# Shaping a minibinder against a thermonuclease family protein

Target, a thermonuclease family protein from Alphaproteobacteria (possibly one domain of it): MDGDTIWLEGINYRLEGYDTPEEYNNVCGGFAEIDLARAATARLVELLNQEDWEMKPVGRSDAHGRVLANLIVDGVDVGDILIREGLARAYPGGDEFWCS

Starting binder, 74 residues: MSEDEILARQYKGYLDRLREAIKKGDKKEAKKVYKEIVILMFLNPPPDADNPEFKKLFKEERRAKKKKKKLLNQ

Backbone model:
Amino acid sequence: MDGDTIWLEGINYRLEGYDTPEEYNNVCGGFAEIDLARAATARLVELLNQEDWEMKPVGRSDAHGRVLANLIVDGVDVGDILIREGLARAYPGGDEFWCS
Amino acid sequence: MSEDEILARQYKGYLDRLREAIKKGDKKEAKKVYKEIVILMFLNPPPDADNPEFKKLFKEERRAKKKKKKLLNQ
């Protein structure tokens, strides 16, 4: 589990446009990366507890067979929220700032 | 008990609660329990999603969501 992947109704969604730090595999920033990964996960839990969210599939799947989608919370893409709060990077192309 | 069996029991427990809330017409509880299911599955990705028990539970979730949607539209 991480802050950009979610199982919903038996479908594995990859939330498009952002990437979160890793907690278990491919950790490149040591304990700081792991702490940030946990913060991103906790933040997404907070957002999922709000009443007004919607999963919007984009009509594609990734190479792993996950359905690409945008999760909209109160009209705002969750990726934009996490990036603004320093919990994620834009993907592709954003700086993996938690790698040191 | 295996991690699959533990998760499946938790998931089924929440689905039973959701079904009961829908049967009672309890819109607030149905919304709450559905959010708890989503969070459970976010924090606990199934170790083996092809396990027949998880496939059955996924189908139950989809059916329950349709019934929840009907309830909330009344």

The site has two adjoining parts. One is a target helix bearing T41, L44, V45, L48 and N49, followed by E51, D52 and W53. The other runs from M1 through a strand containing I6, W7 and L8 to a loop at E9 and G10. The binder meets them with its helix 2, its helix 3 and the loop between them.

All structures here are computed, and every verdict on binding comes from a prediction about the interface, not from a measurement. Each variant makes one substitution in the running best and is compared with it.

## Helix 2 and the loop that follows it

V38W is predicted to diminish binding sharply. In the starting design, V38 of helix 2 nestles against the target's L8, L48 and W53. With tryptophan there, the model finds no reliable placement for the binder. The likely reason is space: an indole ring is far larger than valine and may hold the two surfaces apart.

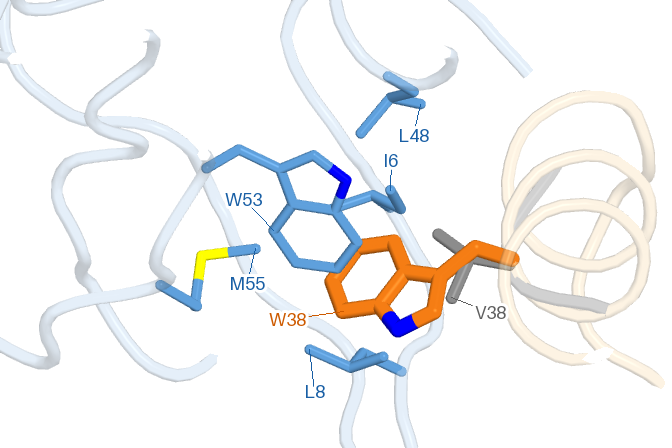
V38W, overlaid on the earlier design's pose near target L8, L48 and W53, with the old side chain gray, the new one orange and target residues blue. Dashes in these pictures mark polar contacts in a single prediction; the text counts only contacts that most of the models share.

With A49V, predicted binding falls steeply. The binder's A49 lies in the loop, touching the target's W7, and the valine variant yields no trustworthy complex. Valine branches right beside the backbone, so it could crowd the tryptophan or distort the loop.

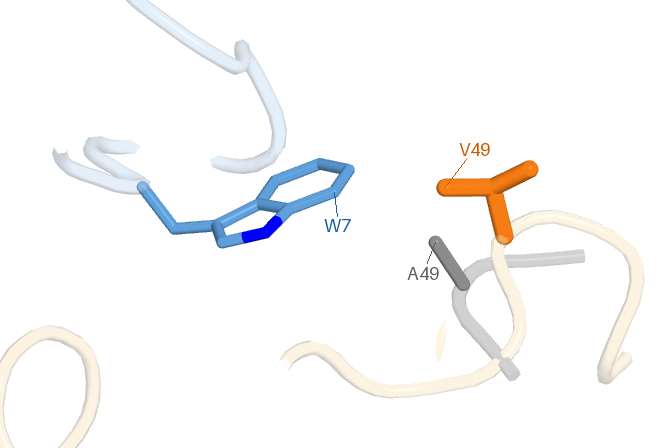
A49V beside target W7.

A large loss of binding is predicted for F42E. F42 has the broadest reach of any binder residue, spanning the target's D2, G3, T5, I6, T41, L44, V45 and L48. The glutamate variant cannot be docked with confidence. Burying a carboxylate among mostly nonpolar side chains is costly, and the target's acidic D2 probably adds repulsion.

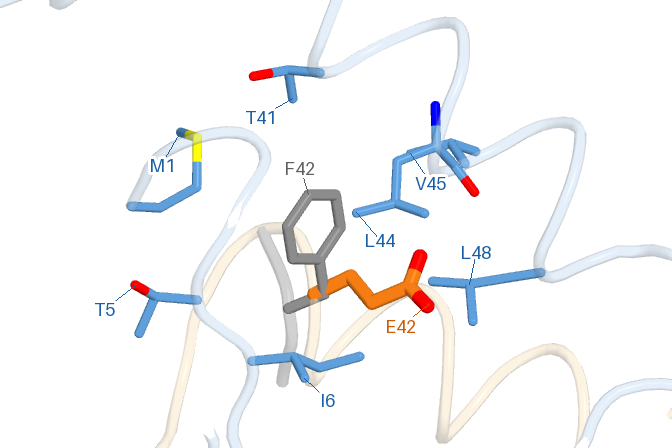
F42E, overlaid on the earlier pose among target I6, T41, L44, V45 and L48.

I39M is also expected to diminish binding greatly. The binder's I39 rests against V45 and L48 on the target helix, whereas methionine leaves the pose uncertain. Both side chains are hydrophobic, which suggests that the compact, branched shape of isoleucine matters here.

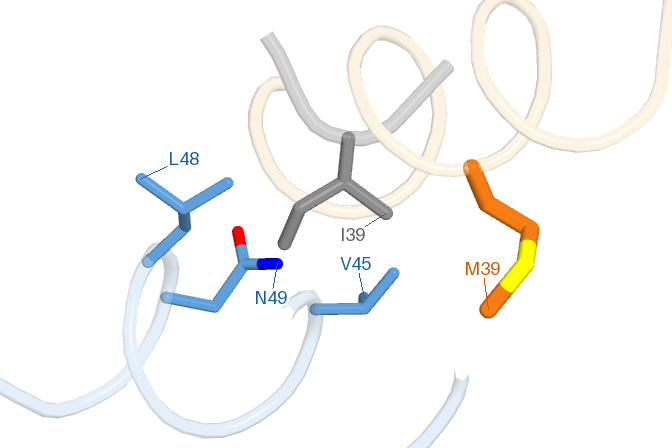
I39M facing target V45, L48 and N49.

V38A is predicted to boost binding, and it becomes the running best. Alanine keeps the contact with the target's W53 and gives up those with L8 and L48, while the binder's M41 newly reaches the target's W7. Together with the tryptophan result, this suggests that room is scarce at position 38. A smaller side chain may let helix 2 settle more favorably, even though that residue itself touches less.

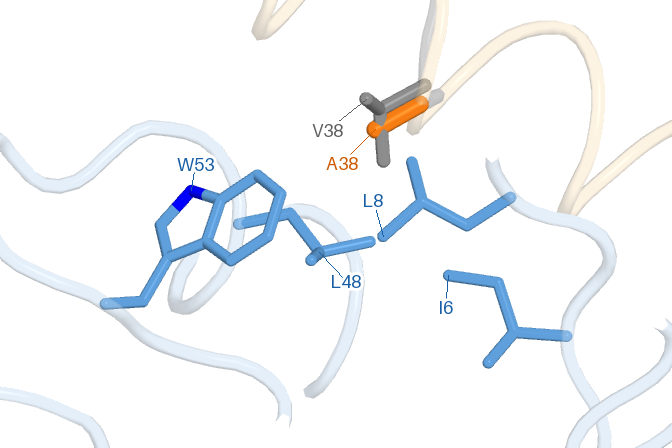
V38A with target I6, L8, L48 and W53.

For F42Y, the prediction is much weaker binding. Tyrosine touches the same target residues as phenylalanine does in the running best, and the binder's P47 even gains a contact with W7, so the contacts do not explain the loss. One possibility is that the added hydroxyl is buried without a good hydrogen-bond partner.

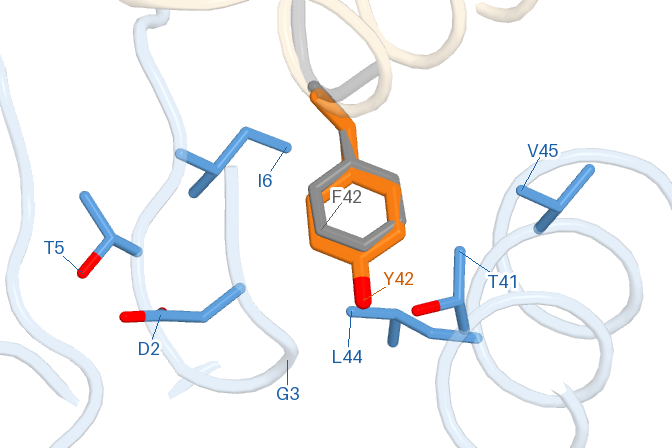
F42Y among target D2, G3, I6, T41, L44 and V45.

## Helix 3, the connecting loop and the target's E9

E61K is predicted to diminish binding severely. The binder's E61, in helix 3, lies against the target's E9 and hydrogen-bonds to its backbone, despite the two negative charges being close. Lysine might seem the natural partner for E9, yet it gives no dependable pose. A glutamate side chain can accept a hydrogen bond and a lysine side chain cannot, which may be part of the reason.

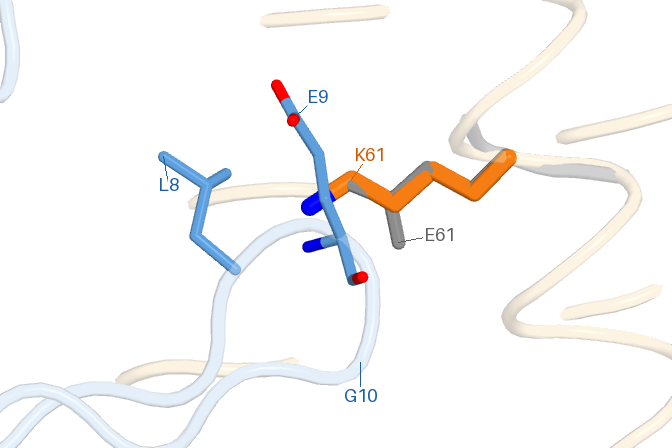
E61K, overlaid on the earlier pose beside target L8, E9 and G10.

N44G brings a large drop in predicted binding. The binder's N44 begins the loop after helix 2 and has no lasting contact with the target, yet with glycine the binder's position becomes uncertain. The effect is presumably indirect. Glycine frees the backbone and could loosen the loop that presents P45, P46 and A49 to the target's M1 and W7.

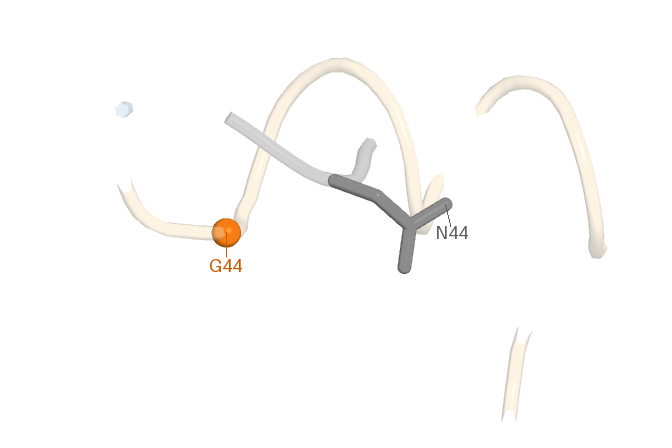
N44G, with no target residue near enough to be drawn.

R62H is predicted to diminish binding by a wide margin. R62 of helix 3 lies along the target's E9 and hydrogen-bonds to its backbone, while histidine only grazes that residue. Being shorter and usually uncharged, histidine probably cannot stand in for arginine's long hydrogen-bond donor.

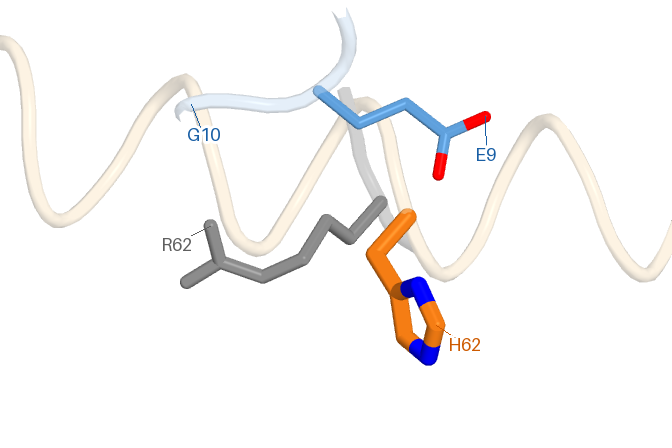
R62H near target E9 and G10.

Modelled binding suffers heavily with F58Y. In helix 3, F58 contacts the target's W7 and G10; tyrosine keeps G10 but trades W7 for E9. The binder's E61 also loses its hydrogen bond to the E9 backbone, and F42 loses touch with the target's G3. The extra hydroxyl seems to shift the ring and disturb contacts well beyond it.

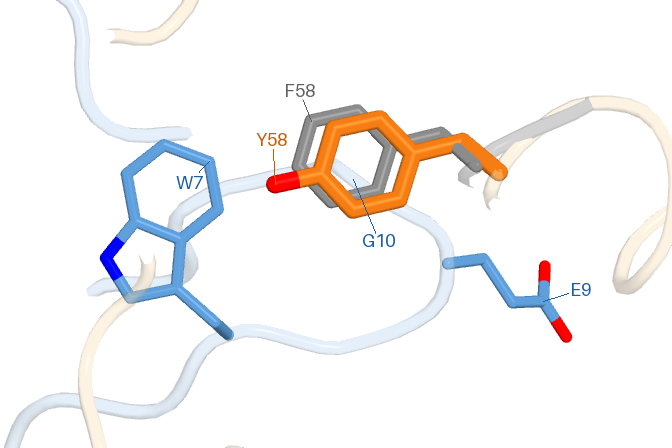
F58Y with target W7, E9 and G10.

## Contacts along the target's helix and strand

K35Y is predicted to diminish binding strongly. K35 of helix 2 leans on the target's N49 and hydrogen-bonds to its backbone, and no convincing complex emerges with tyrosine. A flexible, positive side chain suits the end of a helix, where backbone carbonyls are exposed, especially with the target's acidic E51 and D52 close by. A rigid, neutral ring probably cannot serve the same role.

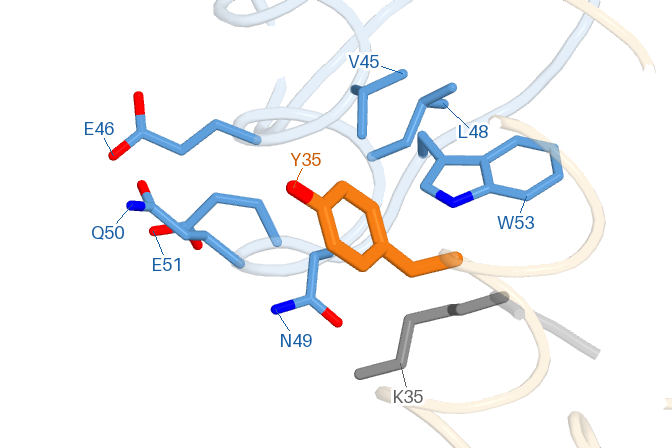
K35Y near target L48, N49, E51 and W53.

F42I leads to far weaker predicted binding. The phenylalanine's wide set of contacts, from the target's D2 across to L48, gives way to an unresolved pose. Isoleucine is hydrophobic but shorter and not flat. Taken with glutamate and tyrosine, it suggests that this pocket needs both the shape of an aromatic ring and a wholly nonpolar surface.

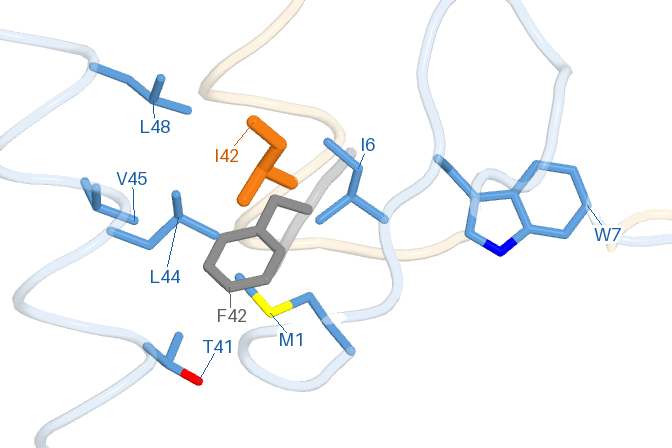
F42I among target I6, T41, L44, V45 and L48.

E61Q is predicted to diminish binding, though less drastically than lysine did. Glutamine keeps the hydrogen bond to the target's E9 backbone and removes the like-charge pairing. However, the binder's F58 leaves W7 and touches E9, and its Y34 loses contact with W53. Retaining the hydrogen bond may explain the milder loss, but both substitutions suggest that glutamate helps position the binder in a way that outweighs any repulsion.

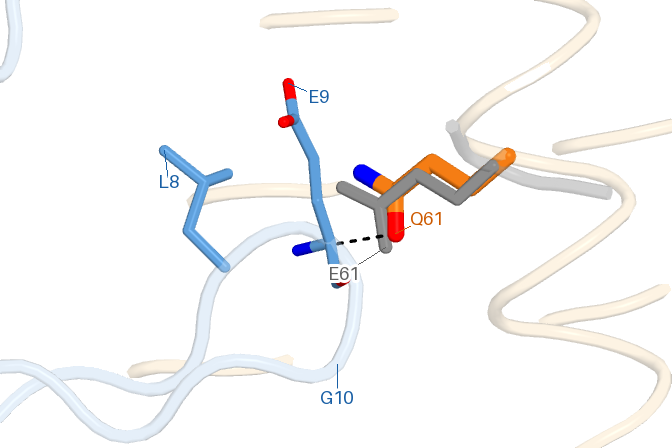
E61Q beside target L8, E9 and G10.

Binding is computed to fall a long way with I39N. Isoleucine's contacts with the target's V45 and L48 are replaced by a pose too uncertain to interpret. Asparagine brings a polar amide to a greasy surface and is a poor helix former. Like methionine, it also lacks the branched hydrocarbon shape that seems to fit here.

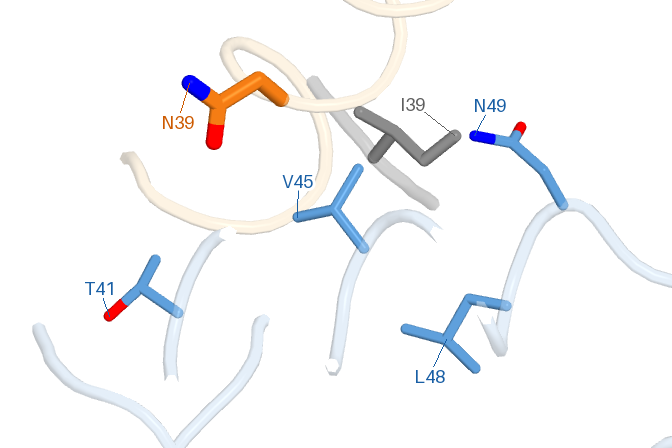
I39N facing target T41, V45, L48 and N49.

L43Q is expected to diminish binding substantially. L43, at the end of helix 2, touches the target's V45; glutamine keeps that contact and adds M1. Farther back along the helix, though, I39 parts from V45, and K35 loses both its contact and its hydrogen bond with the target's N49. The polar side chain may change how the whole helix sits, at a cost that the new contact does not repay.

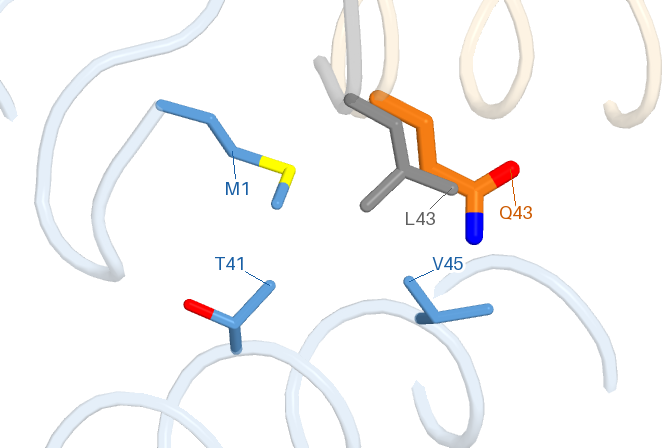
L43Q with target M1, T41 and V45.

## The rim of the interface and positions outside it

K31R leaves predicted binding essentially unchanged, so the running best keeps lysine. K31 of helix 2 forms a salt bridge with the target's E51 in that design, whereas arginine makes only glancing contact. This particular bridge appears dispensable, perhaps because arginine still supplies positive charge near an acidic patch.

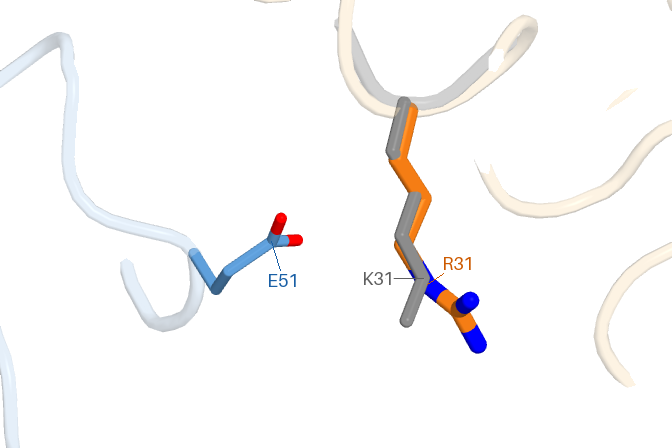
K31R near target E51.

K68L is predicted to boost binding and joins V38A in the running best. Neither lysine nor leucine at this helix 3 position makes a sustained contact with the target. Elsewhere, the binder's K35 moves its hydrogen bond from the backbone of N49 to that of E51, and K65 loses its salt bridge with E9. These shifts do not clearly account for the gain. Leucine favors helices and may steady this lysine-rich stretch.

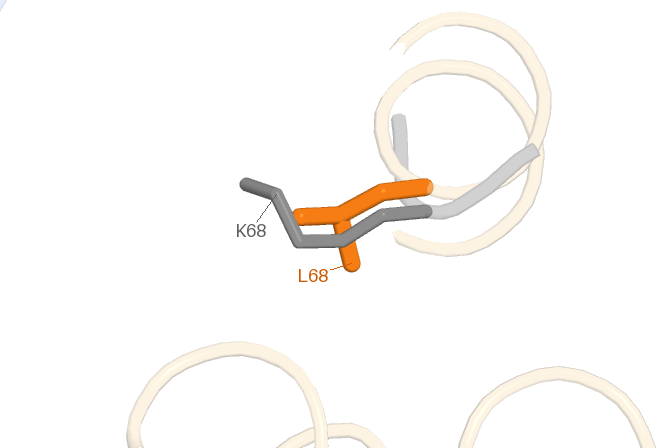
K68L, with no target residue close enough to appear.

A further boost in binding is predicted for N51S, which is carried forward as well. The binder's position 51 lies in the loop before helix 3 and stays clear of the target with either side chain, so contacts offer no explanation. Serine might favor a loop shape that suits the bound state.

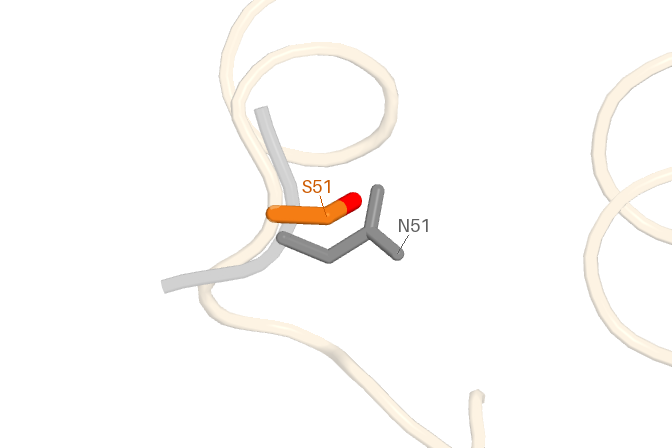
N51S, with no target residue within drawing range.

K31F is predicted to diminish binding markedly, and the running best stands. By now the binder's K31 pairs with the target's D52, and phenylalanine exchanges that salt bridge for simple contact with E51. The binder's K35 returns its hydrogen bond from the E51 backbone to that of N49, and K65 regains its bridge with E9. Since arginine was tolerated, albeit in an earlier design, the likeliest reading is that this acidic rim favors positive charge over a nonpolar ring.

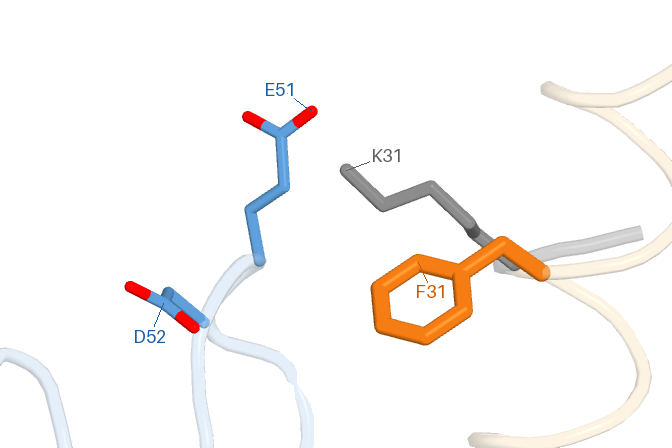
K31F beside target E51 and D52.

## What this target wants from a binder

The best design overall combines V38A, K68L and N51S. It is predicted to bind far better than the starting design, and its interface is modelled with confidence.

Final binder: MSEDEILARQYKGYLDRLREAIKKGDKKEAKKVYKEIAILMFLNPPPDADSPEFKKLFKEERRAKKKLKKLLNQ

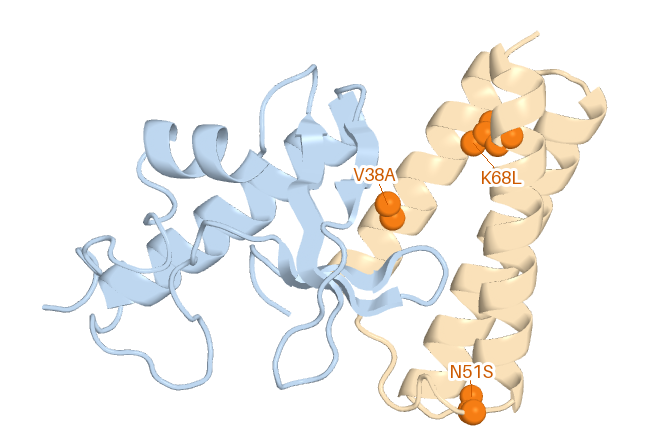
The whole final complex, with the target pale blue, the binder pale orange and the side chains that differ from the start as orange spheres.

The predictions favor a closely fitted nonpolar center on binder helix 2. Position 42 needs phenylalanine, set among the target's I6, T41, L44 and V45, while isoleucine at 39 and leucine at 43 cover the target helix around V45. Position 38 does best with a small side chain, alanine, against W53. The target's W7 is met by the binder's M41, P46, A49 and F58, with alanine preferred to valine at 49 and phenylalanine to tyrosine at 58.

Around that center, the predictions favor specific polar partners. The binder's E61 and R62 hydrogen-bond to the backbone of the target's E9, and Y34, which was not varied, also bonds to E9. Lysine at 35 and a positive side chain at 31 suit the rim from the target's N49 to D52. Away from the target, asparagine at 44, serine at 51 and leucine at 68 are favored, probably through the binder's own structure.

The changes to avoid, by these predictions, are added bulk at 38 or 49, hydroxyls on the rings at 42 and 58, polar side chains at 39, 42 or 43, aromatic rings in place of the lysines at 31 and 35, and glycine at 44. Even swapping one hydrophobic shape for another at 39 or 42, or removing the apparent charge conflict at 61, is predicted to diminish binding.